# Fitting a Nanobody to Peptidyl-tRNA Hydrolase

A site that places hydrophobic side chains among charged ones poses two problems at once: a binder must cover the nonpolar surface, yet avoid stripping water from polar groups without offering them a partner. The target here, peptidyl-tRNA hydrolase, presented such a site, formed mainly by a helix and a neighboring strand.

Target sequence: MELKQIMIIRKDLKLSRGKLAVQVAHASVTSADKSKFKSEWLNHIQKKAVLKCEDLNELLSLFEKAKREGLPCALIRDAGRTEIPAGTVTCVGIGPAPEKDIDKITGDLKLL

Starting nanobody: QLQLVESGGGLVQAGGSMRLSCAASGTIAELEVGWHRQAPGKQRELVAKIFYTYTRYDDSVKGRFTISRDNTKNTVYLQMNSLKVEDTAVYYCAAGDPQETEWEYWGQGTQVTVSS

A model of the two together, with the target as the first chain:
């Protein structure tokens, strides 16, 4: 069974590379903590990818779809210590979970 | 803590319209807010929800109901058009963190009765 984790970012946010990386890291850890596949995924290659979507509405739609499919997922908000307003939704993490289940959600998105 | 109070319910003829309001005692801007309903003898069901600009509707109300919010008044609305007898229920406002599976805050409910 192939396991992977996906983080999705918004193309419409203007974050520095470092701040974006931190948001992705938050999403990865938080989503993994919710996954029953965490230990198996950690003990192998921890397959990950970062994908991009257009805007907040698309990001929230993907998050909702992941929740409806019962996938482990996390929604990350900025704490207000960056160049964007506090509470801004920045990133969604999905998985680790079986690759085929994640691909149903994210199969059309492009790599960052 | 956060209190939710529904208003706007009552009796309406089938085909009519009604607007429900859910007033919150504090900010709900970063919360998911949902309208639920419970008809006699049935389980409570989600009707519509809103988080930021994202909205989602139960299939039975799509095209007839619209959820919206006014964050300056800490209020969420449910505009109900083309009402049917089967829309008769107690309508509840709920709010919570979109990452959680359960709704944390609930109102007391407002009765909507649709007569034929």
């Amino acid at each position: 069974m192939e396991l992977k984790q996906i983080m999705i970012i918004r193309k419409d946010l203007k974050l520095s590379r470092g701040k974006l990386a931190v948001q992705v890291a938050h999403a990865s850890v938080t989503s993994a903590d919710k996954s029953k596949f965490k230990s198996e995924w950690l003990n192998h290659i921890q397959k990950k990818a970062v994908l991009k979507c257009e805007d907040l509405n698309e990001l929230l739609s993907l998050f909702e779809k992941a929740k409806r499919e019962g996938l482990p997922c996390a929604l990350i908000r900025d704490a207000g210590r960056t160049e964007i307003p506090a509470g801004t939704v920045t990133c969604v993490g999905i998985g680790p979970a079986p690759e085929k289940d994640i691909d149903k959600i994210t199969g059309d998105l492009k790599l960052l | 803590q956060l209190q939710l109070v529904e208003s706007g319910g009552g009796l309406v003829q089938a085909g009519g319209s009604m607007r429900l309001s859910c007033a919150a005692s504090g900010t709900i801007a970063e919360l998911e807010v949902g309208w639920h309903r419970q008809a006699p003898g049935k389980q409570r069901e989600l009707v519509a929800k809103i988080f930021y600009t994202y909205t989602r509707y139960d299939d039975s109300v799509k095209g007839r109901f619209t959820i919206s919010r006014d964050n300056t008044k800490n209020t969420v609305y449910l505009q109900m058009n083309s009402l049917k007898v089967e829309d008769t229920a107690v309508y509840y406002c709920a709010a919570g963190d979109p990452q959680e599976t359960e709704w944390e805050y609930w109102g007391q409910g407002t009765q909507v009765t649709v007569s034929s």

All structures and outcomes below were computed rather than measured, and real binding may differ. Residues are numbered sequentially along each chain, not by an antibody scheme.

In the starting model, the binder's CDR2 loop lay against the target helix bearing L60 and E64, CDR3 reached target K67 and L75, and CDR1 met target R77. Each trial mutated the running best, initially this nanobody.

## Trial 1: Q99N

The Q99N variant was expected to bind more tightly than the starting design. In CDR3, binder Q99 had rested against target L75 and hydrogen-bonded to its backbone, and asparagine did the same. The contacts therefore did not explain the gain, although an amide on a shorter side chain may have fitted with less strain. Q99N was carried forward.

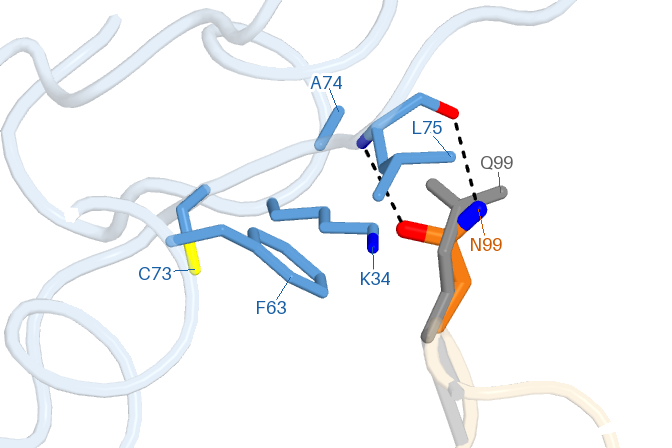
Q99N near target F63, A74 and L75, with the old side chain in gray, the new one in orange and target residues in blue. Each close-up shows one of several predicted models, with close polar atoms joined by dashes; the discussion ignores those that don't recur across predictions.

## Trial 2: Y52W+R56Y

Introducing Y52W+R56Y into CDR2 lowered the predicted affinity. Binder Y52 had contacted target L56 and V89 and hydrogen-bonded to the backbone of G87. Tryptophan kept the nonpolar contacts and added target T88, but lost that bond. Binder Y56 only grazed target R68, against which the arginine had rested. This trial alone could not divide the blame, and neither mutation was kept.

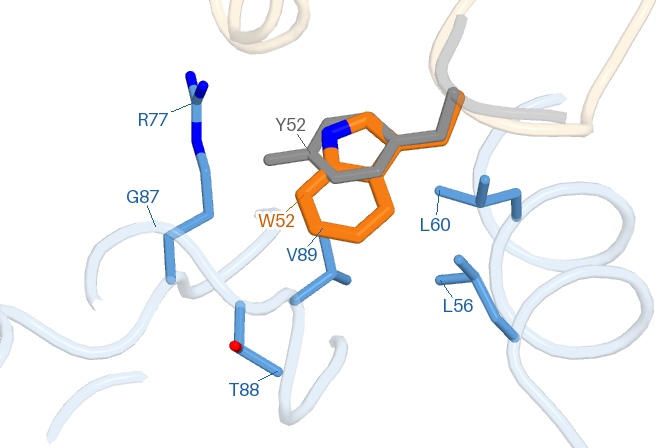
Y52W beside target L56, G87, T88 and V89.

## Trial 3: N99L

When N99L was modeled, the complex was greatly destabilized, and the binder could no longer be placed reliably. Leucine is close to asparagine in size, but its side chain cannot hydrogen-bond to the backbone of target L75. This suggested that filling the space was not enough. Binder N99 stayed.

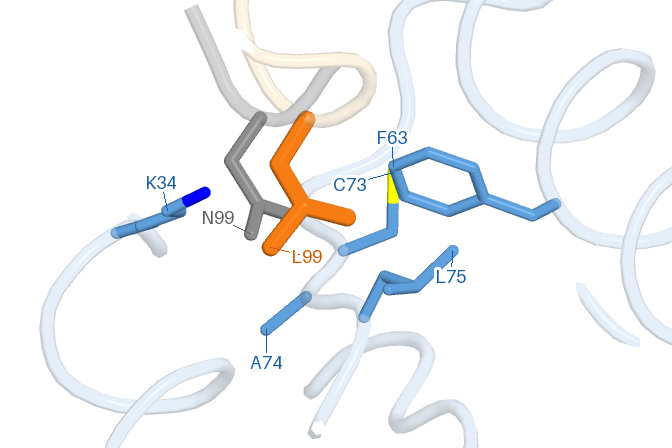
N99L laid onto the earlier pose, near target F63, A74 and L75.

## Trial 4: P98I

Binding was computed for P98I, which neither helped nor hurt appreciably. This CDR3 residue hydrogen-bonded to target K67 through its own backbone, so the bond could survive a change of side chain. Isoleucine added nonpolar contacts with target F63 and L75, but these brought no evident benefit, and proline was retained.

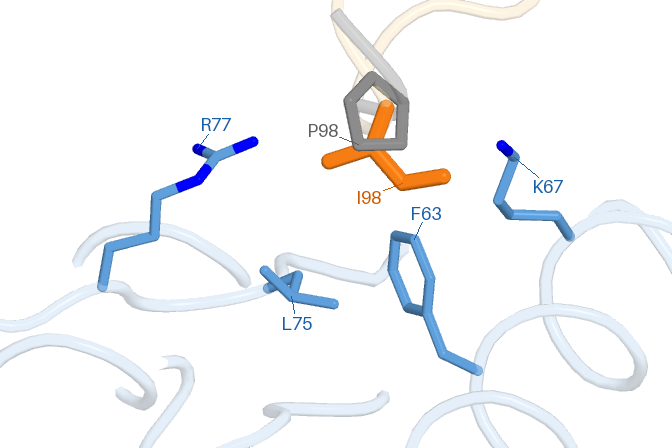
P98I with target F63, K67 and L75.

## Trial 5: R56Y

Against the running best, R56Y ranked about equally for predicted binding. Tyrosine removed a positive charge from beside target R68 but found no lasting contact, so relief from repulsion may have been offset by lost packing. The mutation was not kept. Its neutrality pointed to Y52W as the likelier cause of the loss in trial 2.

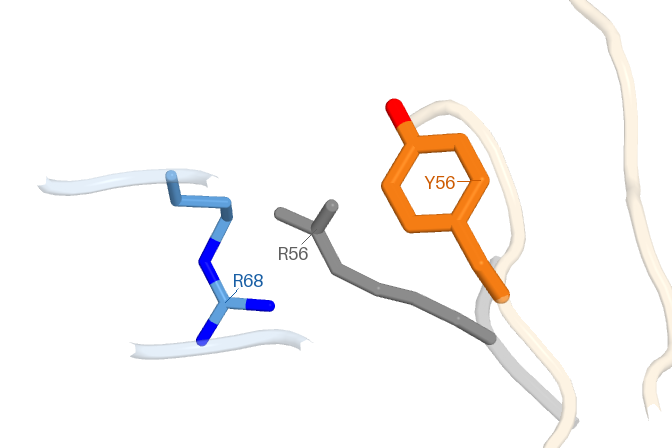
R56Y beside target R68.

## Trial 6: N99M

According to the structural model, N99M sharply decreased binding, leaving no trustworthy arrangement of the complex. Methionine is more flexible than leucine, but it likewise lacks the amide that bonded to the backbone of target L75. The failure of a second nonpolar residue strengthened the case for that bond, and asparagine stayed.

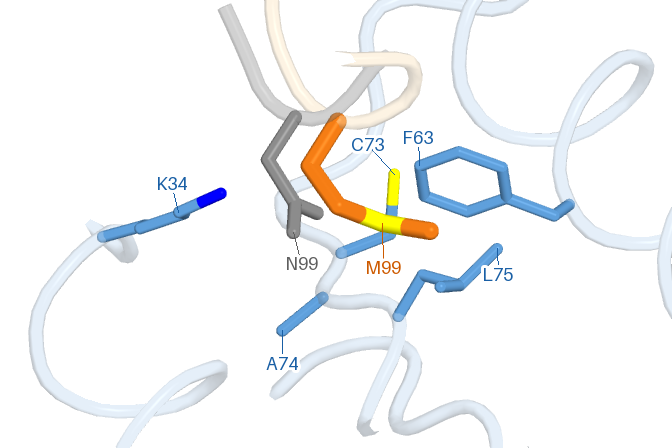
N99M laid onto the earlier pose, near target K34, F63 and L75.

## Trial 7: F51Y

The F51Y variant was expected to bind about as tightly as the running best. The CDR2 ring still lay against target L60 and L75, while a hydrogen bond replaced its packing against target R77. Elsewhere, binder E30 lost its backbone bond to that arginine, and binder R56 gained contact with target E64. These exchanges apparently canceled, and F51Y was set aside.

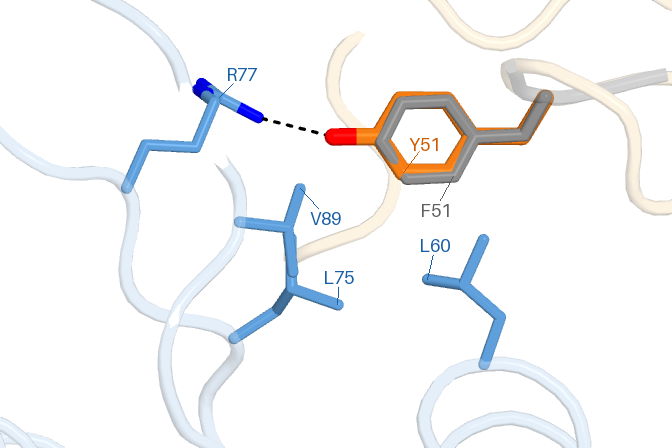
F51Y among target L60, L75, R77 and V89.

## Trial 8: E30D+R56T

Introducing E30D+R56T raised the predicted affinity. In CDR1, the shorter acid preserved the hydrogen bond from the binder backbone to target R77. Binder T56 only brushed target E64, and the positive charge next to target R68 was gone. Removing that charge had not sufficed in R56Y, so the smaller threonine, the shorter acid or their combination may have mattered. Both mutations joined Q99N in the running best.

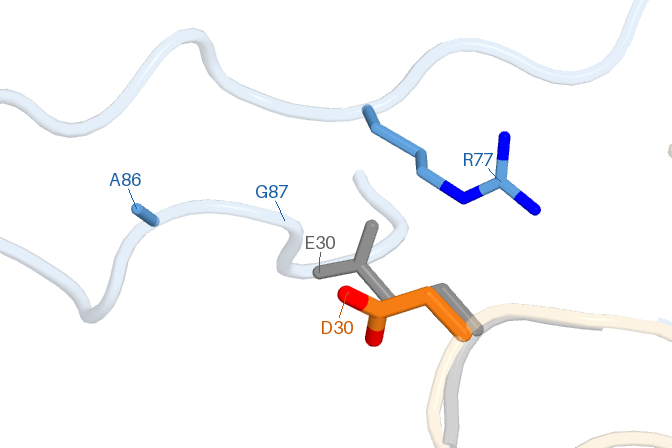
E30D near target R77, A86 and G87.

## Trial 9: Y54V

When Y54V was modeled, the complex was destabilized. Binder Y54, in CDR2, had spanned L60, S61 and E64 on the target helix, whereas valine missed S61.

The neighbors adjusted too. Binder F51 lost target R77 and V89, binder Y52 lost its bond to target G87 while gaining L60, and binder T53 formed a hydrogen bond with target N57. A broad ring probably supported the loop on the helix better than a small branched group did. Tyrosine was retained.

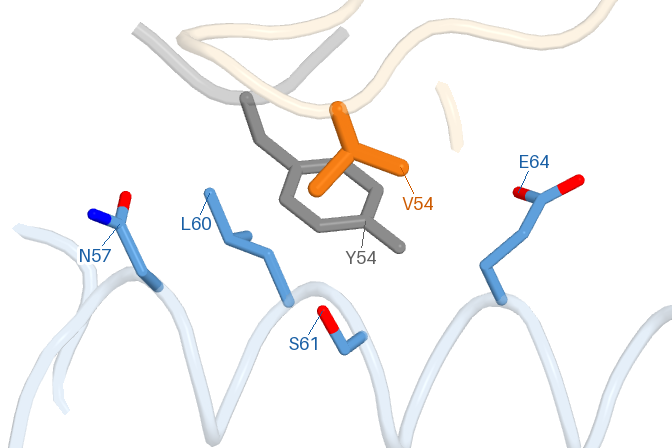
Y54V with target N57, L60, S61 and E64.

## Trial 10: F51M

Binding was computed for F51M, which helped. Phenylalanine had touched target L60, L75, R77 and V89. Methionine kept only L60 of these but reached target F63, perhaps because a flexible chain could follow a surface that a rigid ring could not.

Binder D30 now formed a salt bridge with target R77 and rested against it, in place of the backbone bond. Binder Y52 gained target L60 while giving up L56 and the bond to G87, which was evidently dispensable here. The benefit may have come from this whole rearrangement. F51M was carried forward.

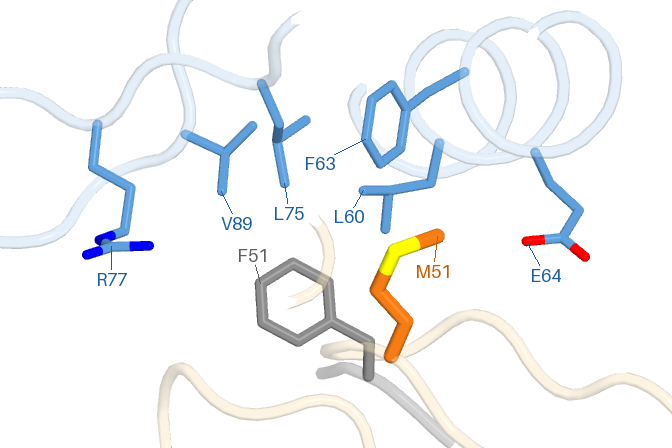
F51M among target L60, F63, L75 and R77.

## Trial 11: Y52V

Against the running best, Y52V ranked far lower for predicted binding. Binder Y52 had covered target L60, L75 and V89, and with valine the model found no dependable placement. Valine is hydrophobic, but was probably too short to bridge these residues. Tyrosine stayed.

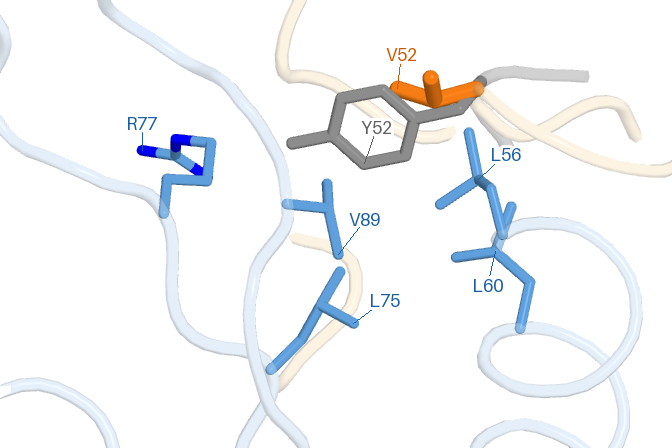
Y52V laid onto the earlier pose, near target L60, L75 and V89.

## Trial 12: T53R+N99P

According to the structural model, T53R+N99P greatly decreased binding, and the binder's position became uncertain. Binder T53 had lightly touched target L56 and L60, an unpromising place for a charge. Binder N99 had bonded to the backbone of target L75 and, through its own backbone, to target K34. Proline removes the side-chain amide and constrains the loop. Either mutation could have been responsible, and both were discarded.

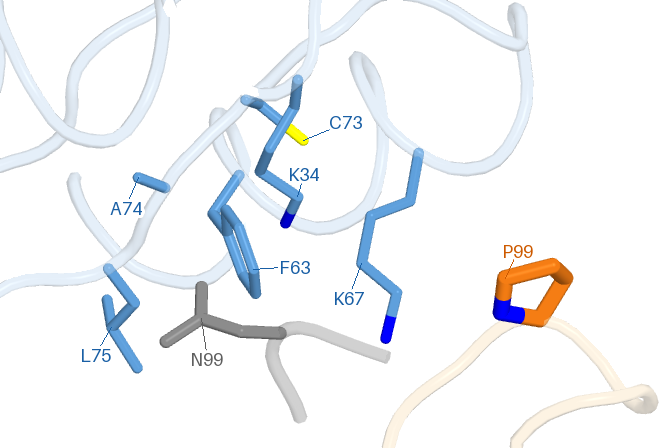
N99P laid onto the earlier pose, near target K34, K67 and L75.

## Trial 13: D30I+Y52Q

The D30I+Y52Q variant was expected to bind far more weakly than the running best. Binder I30 still touched target R77 and bonded to it through the backbone, but could not form the salt bridge. Binder Q52 kept target L60 and V89 but lost L75, and put a polar group on a nonpolar patch. Both losses were plausible causes, and the pair was rejected.

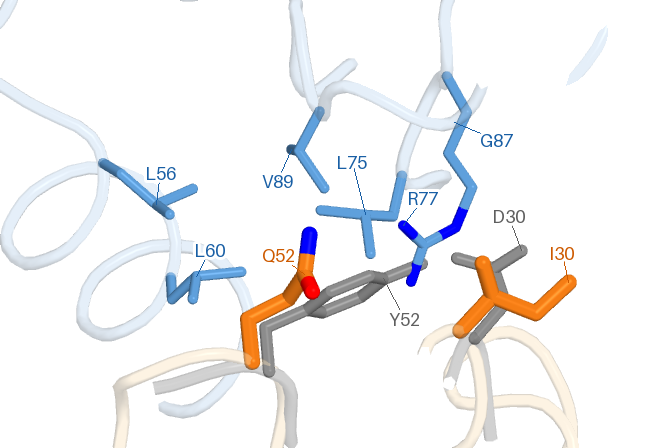
D30I+Y52Q with target L60, L75, R77 and V89.

## Trial 14: P98V

Binding was computed for P98V, which made little difference. The bond from the binder backbone to target K67 persisted, while contact with target L75 disappeared. Together with P98I, this suggested that side-chain packing mattered little at this position. Proline remained.

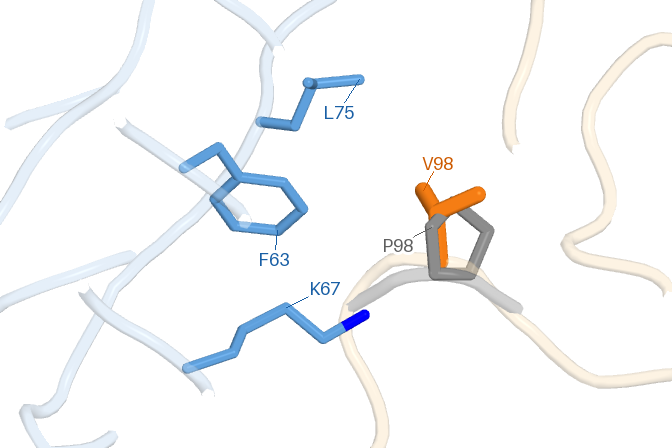
P98V beside target F63, K67 and L75.

## Trial 15: D30E+N99S

When D30E+N99S was modeled, the complex was strongly destabilized. Binder E30 preserved both the packing and the salt bridge with target R77. Binder S99, however, lost the hydrogen bonds to target K34 and L75 and only skimmed the surface. The contacts implicated serine, polar but probably too short, although it was not tested alone. Neither mutation was kept.

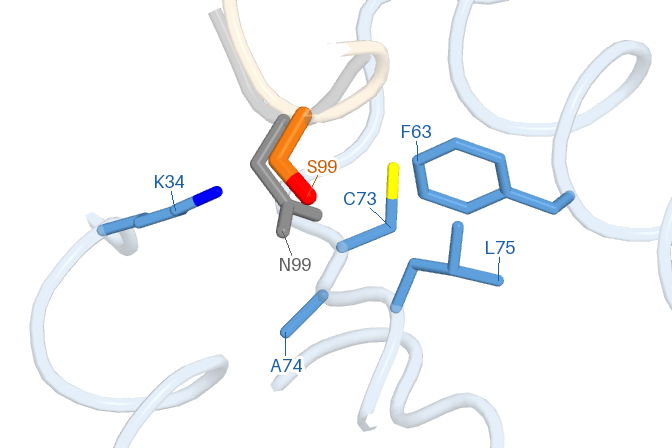
N99S near target K34, F63 and L75.

## Trial 16: M51T+Y54R

Binding was computed for M51T+Y54R, which hurt severely and left no credible bound structure. Threonine may have lacked the reach of methionine toward target L60 and F63. Arginine might in principle have paired with target E64, but it removed the ring that had lain along the helix. The two effects could not be separated, and the running best stood.

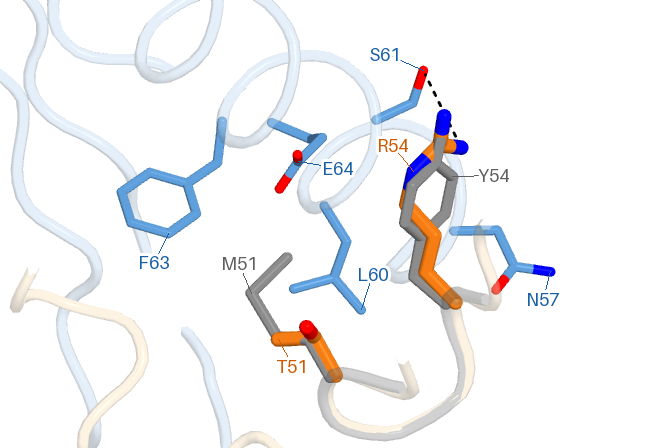
M51T+Y54R with target L60, S61, F63 and E64.

## Trial 17: T56F+N99Q

Against the running best, T56F+N99Q ranked far lower for predicted binding. Binder F56, like threonine, made only glancing contact. Binder Q99 still hydrogen-bonded to target K34 and L75, though now reaching K34 with its side chain, while binder D30 lost its salt bridge with target R77. The longer amide may have shifted the binder, consistent with trial 1, but phenylalanine could also have contributed. Both were rejected.

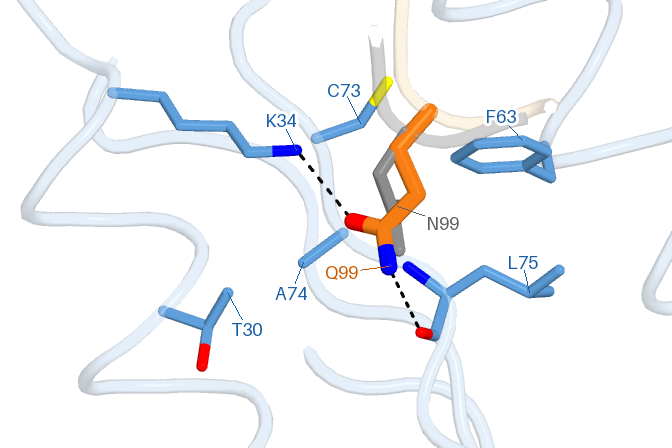
N99Q near target K34, F63 and L75.

## The resulting design

The overall best was the design from trial 10, carrying E30D+F51M+R56T+Q99N. Its predicted binding was far better than that of the starting nanobody, and its interface was modeled with moderate confidence.

Final sequence: QLQLVESGGGLVQAGGSMRLSCAASGTIADLEVGWHRQAPGKQRELVAKIMYTYTTYDDSVKGRFTISRDNTKNTVYLQMNSLKVEDTAVYYCAAGDPNETEWEYWGQGTQVTVSS

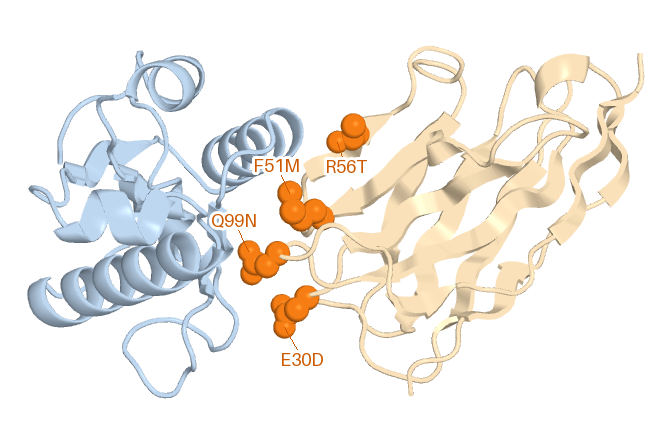
The final complex, with the target in pale blue, the binder in pale orange and the side chains changed by E30D+F51M+R56T+Q99N as orange spheres.

## What this target wants from a binder

The predictions favored a CDR2 that covered the hydrophobic patch with well-matched shapes: flexible methionine at binder position 51 against target L60 and F63, tyrosine at 52 across target L60, L75 and V89, and tyrosine at 54 along the helix. In CDR3 they favored a short amide, asparagine, at position 99, hydrogen-bonded to the backbone of target L75.

Complementary charges surrounded this core, with binder D30, E32 and K49 paired with target R77, K67 and E64, respectively. Binder E32 and K49 also lay near like charges and were never varied. Aspartate at binder position 30 and threonine at 56 were favored as a pair, while position 98 accepted proline, isoleucine or valine.

The clearest changes to avoid, by these predictions, were nonpolar side chains at binder position 99 and shrinking either tyrosine to valine. Tryptophan at 52 was probably unfavorable too. Added contact alone did not reliably improve modeled binding, which seemed to depend more on each side chain having a suitable length and polarity for the surface it faced.